Interviewer: The most striking feature of this site is a tryptophan on one of the target's loops. What is the protein, and what are the two sequences?

Designer: It is a cupin domain-containing protein from Thalassobaculum sp.; cupins are built around a small beta-barrel. The binder is a nanobody, numbered here straight along its chain.

Target sequence: MTTTPERGQSIPDASHLYEVERRARHLERPGFRITELQLSPDQTVPWHSHTHVGDTFYVLDGRMRLFLQAPKESVELGPGESYAVAPGRPHLVTNAGDASLTFLVLQGVGQYDYVPLVSRA

Starting nanobody: QVQLVESGGGSVQAGGSLRLSCAASGSLWALYAVGWFRQAPGKEREGVAALITADGKTYYANSVKGRFTVSLDNAKNTVYLQMNSLKPEDTALYYCAAAITAGRSMLSPSAYDYWGQGTQVTVSA

The two are predicted to dock like this:
Amino acid sequence: MTTTPERGQSIPDASHLYEVERRARHLERPGFRITELQLSPDQTVPWHSHTHVGDTFYVLDGRMRLFLQAPKESVELGPGESYAVAPGRPHLVTNAGDASLTFLVLQGVGQYDYVPLVSRA
Amino acid sequence: QVQLVESGGGSVQAGGSLRLSCAASGSLWALYAVGWFRQAPGKEREGVAALITADGKTYYANSVKGRFTVSLDNAKNTVYLQMNSLKPEDTALYYCAAAITAGRSMLSPSAYDYWGQGTQVTVSA
């Protein structure tokens, strides 16, 4: 089992790779999971992609600014709004507000992994 | 690992200009931010300028506002620090740094994960 990912290496569990205020796994089944994340204005989910799953982000509270590549795109989401990211598409999740951002990430269908574009030392 | 290489340092008389460059081993867009820091002998490393790679937002220390400009060239995968109206107090070793995630202050060294070796800037009176 790997403890420190290399750049571009597929990782089965990314919970140690970035900090959040709160994380709750609401559902996990083969090929699908629902995770709730809470980010301070100072926290991000770094640039990454997923090999097989797509991400659907659903904002519960606060404002999300989602940056994407392939193609380049920027999307801002408020409460009740969602955005689906295709498998393989690099994305960066940021907090666009001055209060905590709370959102769901619905991930599927397929085997979960996390492919960081740049690993934190 | 991200490798950062600074260049463009040198000696210049007060009032002059220099442009520093920071090249990264991987694509700059994959970083959250690039920052410029400086350290004079006997002093702590201090933030000078920072740029958020995804949207181009910039931050400057008050001591350099209006004189220094940070910019990004994605085609050349390079971040620049244009330094105009240089003063002797700008003399320092200048570092490029990269952040993977946001921090409390993007002018704080603690927000940054990777560091270059530095390039010397010397401004004579």

Interviewer: How does the starting design meet that tryptophan?

Designer: The target's W47 sits against the binder's W29, in CDR1, whose backbone also hydrogen-bonds to it. Around it, CDR1 residues A30 and L31 touch the target's L117 and V118, while A54 and D55 in CDR2 rest on F67. In CDR3, I100 lies against V118 and R120, D113 forms a salt bridge with R120, and the Y114 side chain hydrogen-bonds to the backbone of S119. All of this is modelled: computation, not experiment, supplies the structures and decides whether a replacement helps, hurts or leaves binding unchanged.

Interviewer: The first candidate is R104Y+Y114L, in CDR3. How does it compare with the starting design?

Designer: It underperforms in silico by a wide margin, so the start remains the running best. The old R104 only grazes the target's D42, but Y114 hydrogen-bonds to the backbone of S119 and lies against A121. Leucine has no hydroxyl to keep that bond, which may contribute. The model settles on no reliable placement for the pair, so the blame can't be divided.

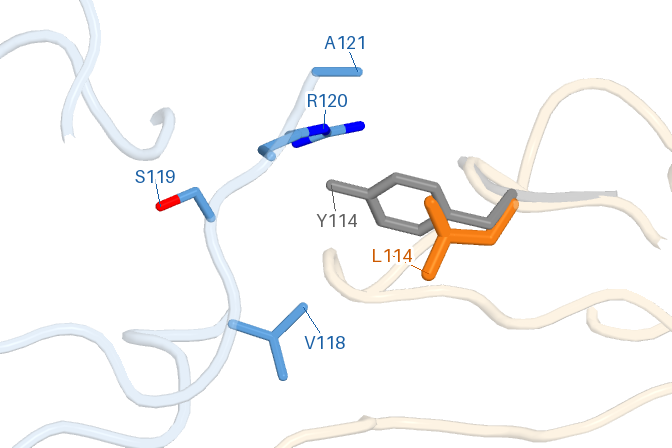
Y114L laid onto the earlier design's pose, with the old side chain in gray, the new one in orange and the target's V118, S119, R120 and A121 in blue. Here and below, any dashes link polar atoms that lie close in one sampled model; the discussion ignores those that don't recur across predictions.

Interviewer: Next is A54Y+I100F, one replacement in CDR2 and one in CDR3.

Designer: This candidate is predicted to be strongly deleterious, and the start stands. A54 is a small contact on the target's F67, and I100 fills space beside V118 and R120. Both newcomers are bulky aromatics, perhaps too large for the room available. Again there is no dependable pose to show which one matters more.

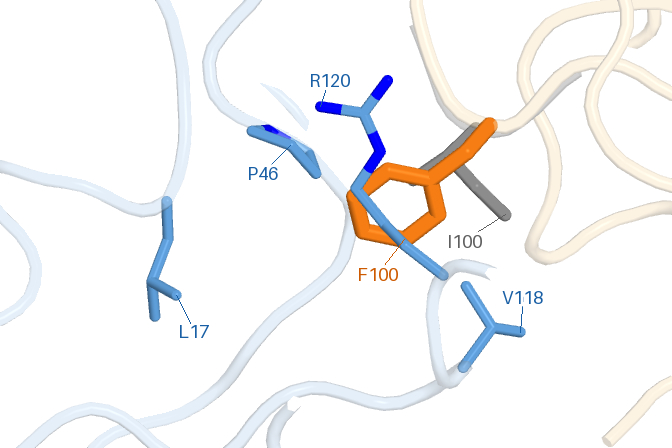
I100F beside the target's L17, P46, V118 and R120.

Interviewer: What about G56D, a lone replacement in CDR2?

Designer: It is predicted to be neutral, so it isn't carried forward. Neither the glycine nor the aspartate keeps any lasting contact with the target, which fits a charge being added without visible consequence.

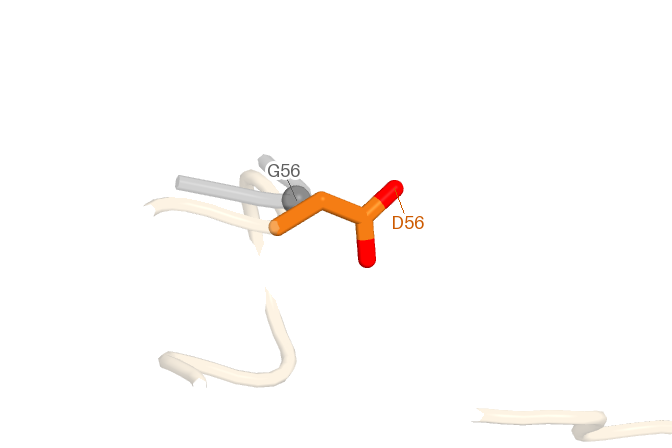
G56D, with no target residue close enough to be drawn.

Interviewer: Now R104N alone, back in CDR3.

Designer: Far below the running best in silico, so it is dropped. Arginine is long and positively charged, and it sits near the target's acidic D42; asparagine is shorter and neutral. Lost charge is a possible reason, but the original contact is so light that it doesn't really explain a fall this large.

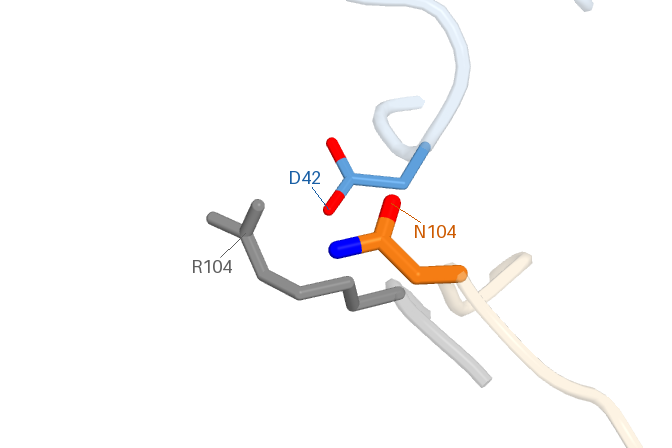
R104N near the target's D42.

Interviewer: And I100G, which strips position 100 to a hydrogen?

Designer: Strongly deleterious, by prediction, and the start survives once more. Isoleucine gives a greasy surface against the target's V118 and the side chain of R120. Glycine has nothing to offer in its place, which is the likely reason, and the modelled placement is no longer reliable.

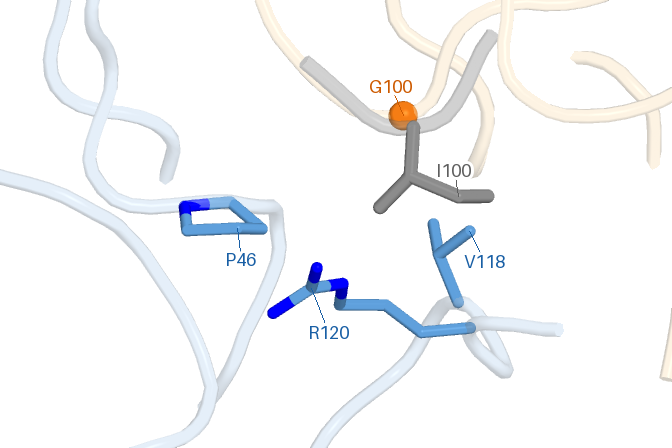
I100G beside the target's P46, V118 and R120.

Interviewer: The next candidate is L31F+A54P, in CDR1 and CDR2.

Designer: It outperforms the start in silico and becomes the running best. F31 stays on the target's V118, as L31 did. P54 keeps F67 and adds L92, plausibly because proline offers more nonpolar surface than alanine. Elsewhere, the backbone of A102 gains a hydrogen bond to T44. The replacements arrive together, so neither can claim the gain.

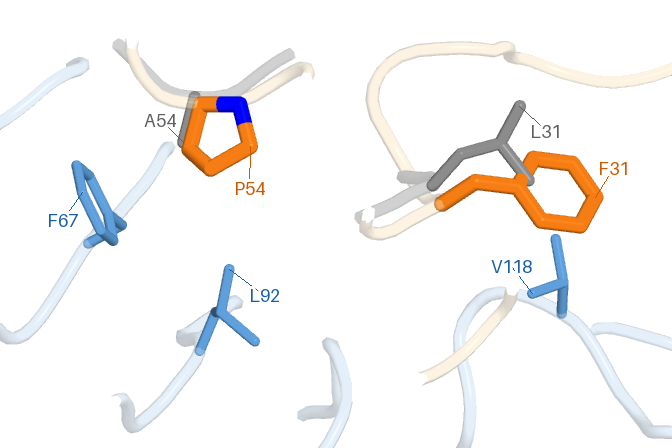
A54P and L31F with the target's F67, L92 and V118.

Interviewer: On top of that comes A30I+A102G, in CDR1 and CDR3.

Designer: This pair is predicted to be beneficial, and it is the new running best. I30 reaches V118 as well as L117, as a larger nonpolar side chain might. G102 gives up the backbone hydrogen bond to T44 and merely skims D42, Q43 and T44. The whole pose shifts, though, and R104 now hydrogen-bonds to the backbone of A96 and forms a salt bridge with D98. Which replacement brings that about is unresolved.

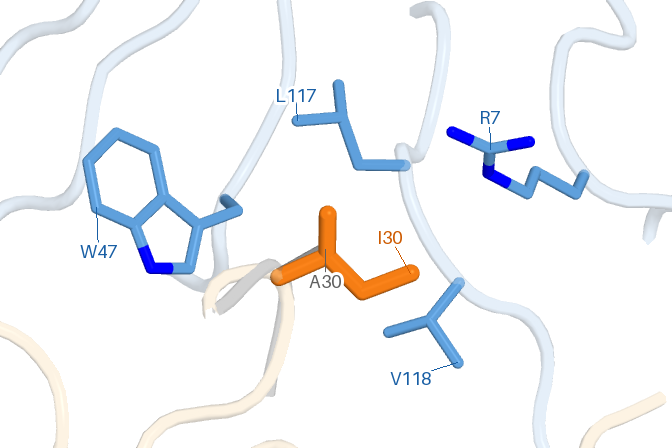
A30I among the target's R7, W47, L117 and V118.

Interviewer: Then I30Y+G102L, at the same positions.

Designer: It underperforms heavily in silico, and the running best is kept. Y30 lies on the target's W47 and L117 but leaves V118, while L102 only brushes D42. I100 gains S119 and T101 gains a hydrogen bond to R120. Against that, W29 loses L117, D55 loses F67, and R104 loses its bond to the A96 backbone. The larger side chains may not fit the existing arrangement, though the pair can't be separated.

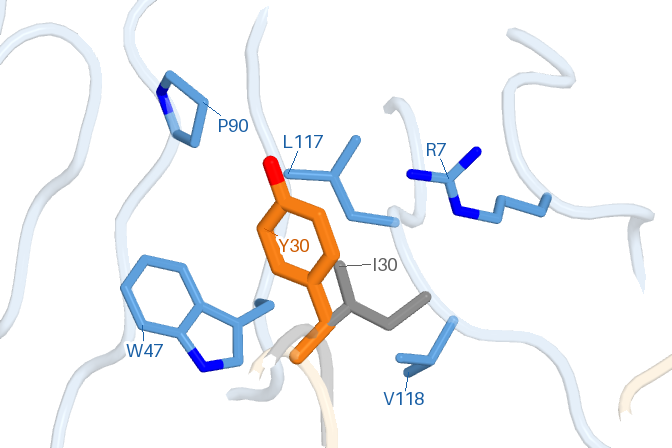
I30Y among the target's R7, W47, P90, L117 and V118.

Interviewer: G102P+R104K keeps a positive charge at 104. How does it do?

Designer: Much worse than the running best, according to the predictions, so it is set aside. P102 settles on the target's D42 and T44, and I100, T101 and Y114 pick up contacts with S119 or R120. But K104 only grazes D42, where R104 held D98 and the backbone of A96 and G97. Lysine has the charge but fewer groups for hydrogen bonding, a plausible handicap. D55 also leaves F67.

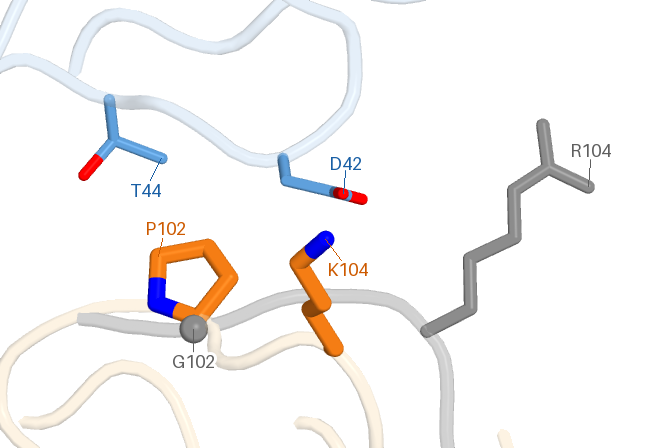
R104K and G102P with the target's D42 and T44, the old binder laid onto the new pose.

Interviewer: G102T tests position 102 by itself.

Designer: Predicted to be highly deleterious; the running best doesn't change. Locally it looks attractive, since T102 rests on the target's D42, Q43 and T44 where glycine barely reached them. Yet R104 loses its salt bridge with D98 and its hydrogen bond to the A96 backbone. The added bulk at 102 probably disfavors the arrangement R104 needs.

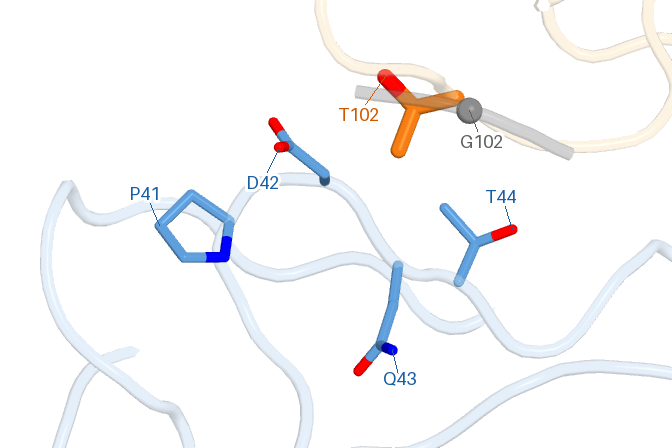
G102T beside the target's P41, D42, Q43 and T44.

Interviewer: What becomes of G103I+Y114E, also in CDR3?

Designer: It falls well short of the running best in silico and goes no further. I103 gains a backbone-to-backbone hydrogen bond with the target's D42. E114, however, only skirts S119, R120 and A121, whereas Y114 lay on V118 and A121 and hydrogen-bonded to the backbone of S119 and A121. R104 shifts onto D42, losing A96 and D98. A charged glutamate is a poor substitute for an aromatic ring against V118, but G103I may share the blame.

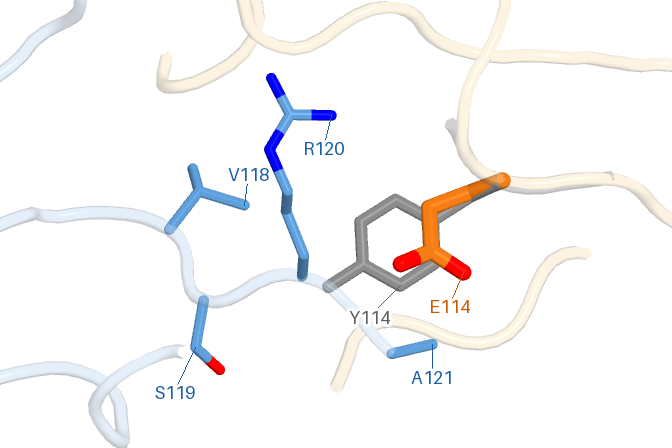
Y114E near the target's V118, S119, R120 and A121.

Interviewer: R104S+D113N removes a charge at each of its positions.

Designer: The predicted effect is severely deleterious, leaving the running best in place. S104 loses the salt bridge with the target's D98 and the hydrogen bonds to the backbone of A96 and G97. N113 loses the salt bridge with R120. Neutral side chains can't form those bridges, which fits the result without dividing it. A new backbone hydrogen bond between G103 and D42 doesn't compensate, and D55 loses F67.

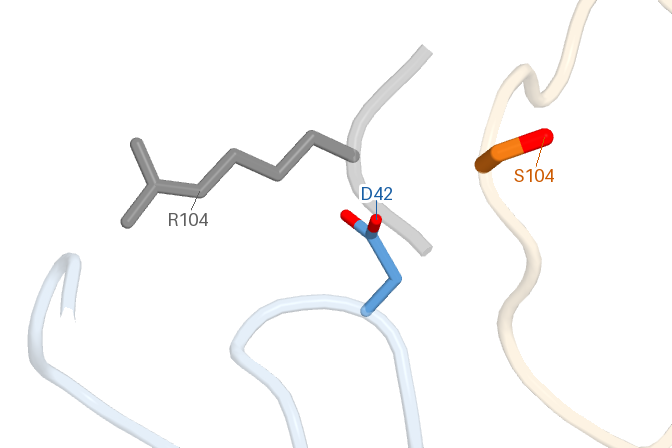
R104S near the target's D42, the old binder laid onto the new pose.

Interviewer: And R104G+Y114R?

Designer: Another candidate that underperforms by a wide margin in silico, and it is not kept. R114 still hydrogen-bonds to the backbone of the target's S119, but the packing on V118 and A121 goes. G104 has no side chain to reach D98. New hydrogen bonds from T101 to the T44 backbone and from G103 to D42 don't rescue it. Losing arginine's charge at 104 probably hurts, with an unknown share due to 114.

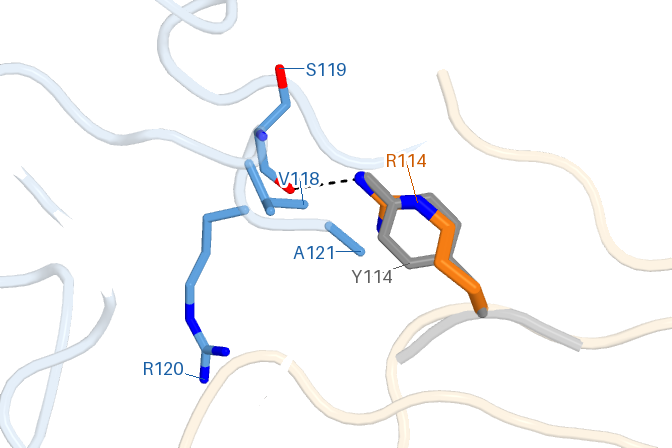
Y114R near the target's V118, S119, R120 and A121.

Interviewer: S105N is a single replacement further along CDR3.

Designer: No meaningful change is predicted: it is neutral, and the running best stays. Serine and asparagine are both polar, and neither holds a steady contact with the target here.

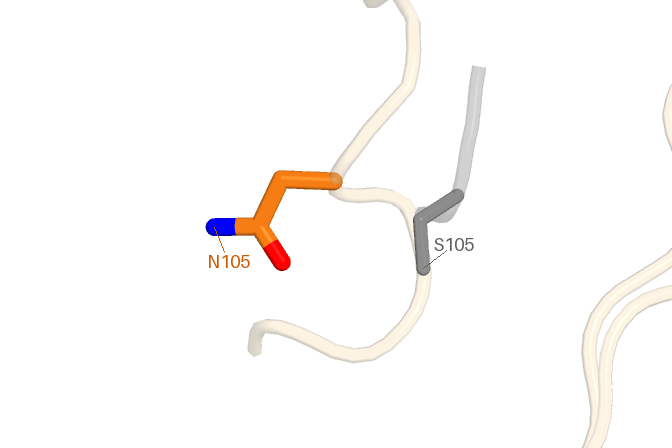
S105N, the old binder laid onto the new pose, with no target residue close enough to be drawn.

Interviewer: T101I swaps a polar side chain for a greasy one.

Designer: It is predicted to be deleterious, and by a lot, so T101 remains. I101 keeps the target's P46 and adds Y18, while I100 gains S119. The visible cost is R104's hydrogen bond to the A96 backbone. That may matter, but the contacts don't fully account for so large a drop.

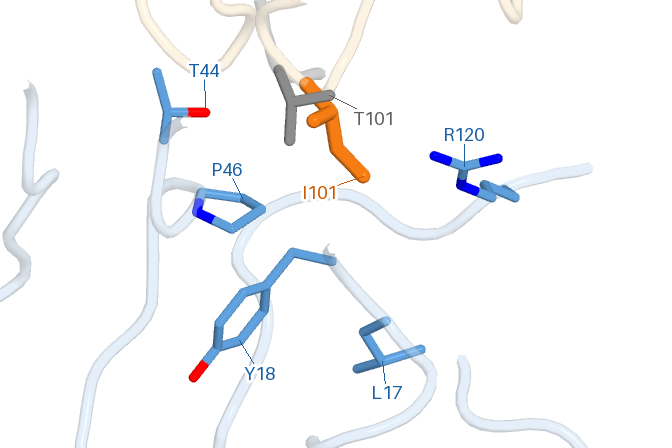
T101I among the target's L17, Y18, T44, P46 and R120.

Interviewer: Y114W keeps an aromatic at 114.

Designer: It outperforms the running best in silico and replaces it. W114 gives up the hydrogen bonds to the backbone of S119 and A121 and leaves A121, but lies across V118, S119 and R120. Tryptophan's larger aromatic surface plausibly outweighs the lost polar contacts. Here the gain belongs to one replacement.

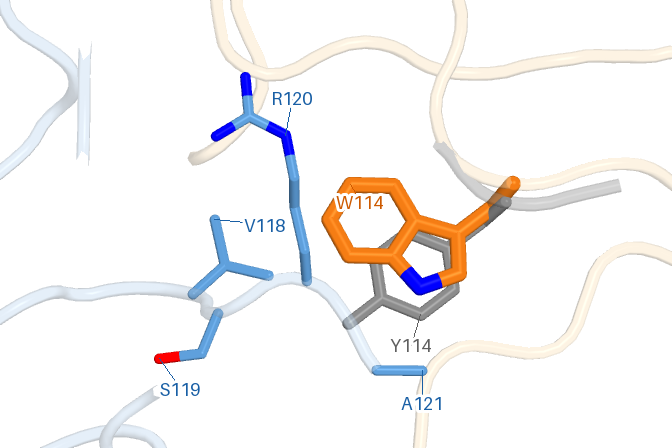
Y114W across the target's V118, S119, R120 and A121.

Interviewer: And I100V+G103P?

Designer: Far worse by prediction, so the running best holds. V100 only skims the target's T44, P46, V118 and R120, perhaps because valine is slightly smaller than isoleucine. P103 barely meets D42. Y32 gains L92, but D55 loses F67 and R104 loses A96 and D98. The two replacements can't be told apart.

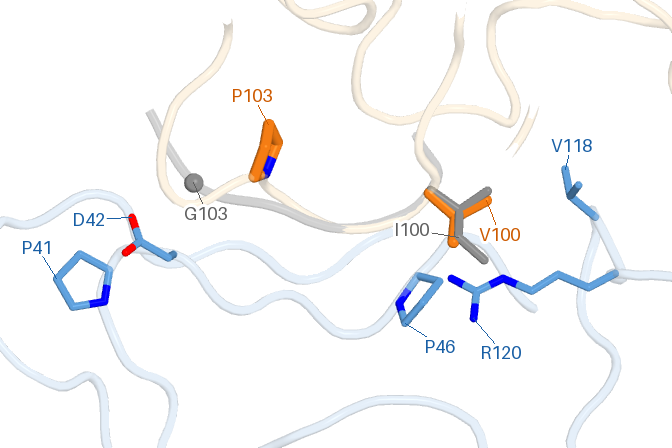
I100V and G103P near the target's P41, D42, P46, V118 and R120.

Interviewer: Which design stands at the end?

Designer: The Y114W candidate, which also carries A30I, L31F, A54P and A102G. It is predicted to outperform the starting design by a wide margin, with a confidently modelled interface. Whether it binds in reality is unknown.

Final nanobody: QVQLVESGGGSVQAGGSLRLSCAASGSLWIFYAVGWFRQAPGKEREGVAALITPDGKTYYANSVKGRFTVSLDNAKNTVYLQMNSLKPEDTALYYCAAAITGGRSMLSPSAYDWWGQGTQVTVSA

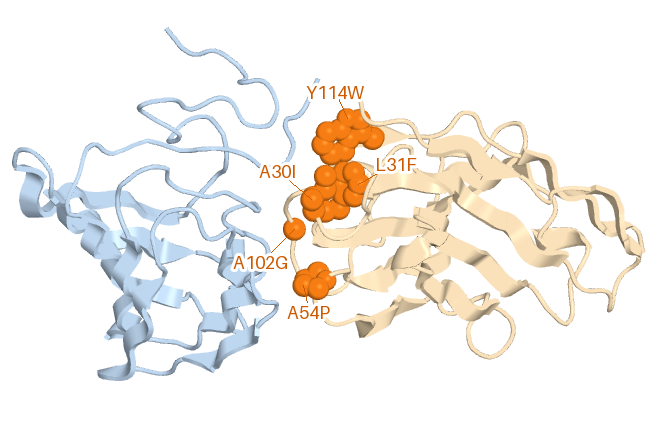
The whole final complex, with the target in pale blue, the binder in pale orange and the side chains that differ from the start as orange spheres.

Interviewer: So what does this target want from a binder?

Designer: The predictions favor a greasy CDR1 and CDR2 surface: W29 on the target's W47, I30 and F31 on L117 and V118, and P54 on F67 and L92. The gains at 30, 31 and 54 come from paired replacements, so their individual worth is uncertain.

In CDR3, position 100 favors isoleucine: glycine fails alone, and phenylalanine and valine fail in pairs. Position 114 favors a broad aromatic, with tryptophan ahead of tyrosine; leucine, glutamate and arginine appear only in losing pairs. Position 104 favors arginine, which in the final model meets D98 and the backbone of A96 and G97. Every substitute tried there loses, though only asparagine is tested alone, and before those contacts form. An acid at 113 suits R120, with the evidence against asparagine again coming from a pair.

What to avoid is bulk at 102, where threonine fails alone despite touching more of the target, and isoleucine at 101. Positions 56 and 105 make no steady contact, and the replacements tried there change little. The broader lesson is that a new local contact is predicted to be worth little if it costs the anchors elsewhere.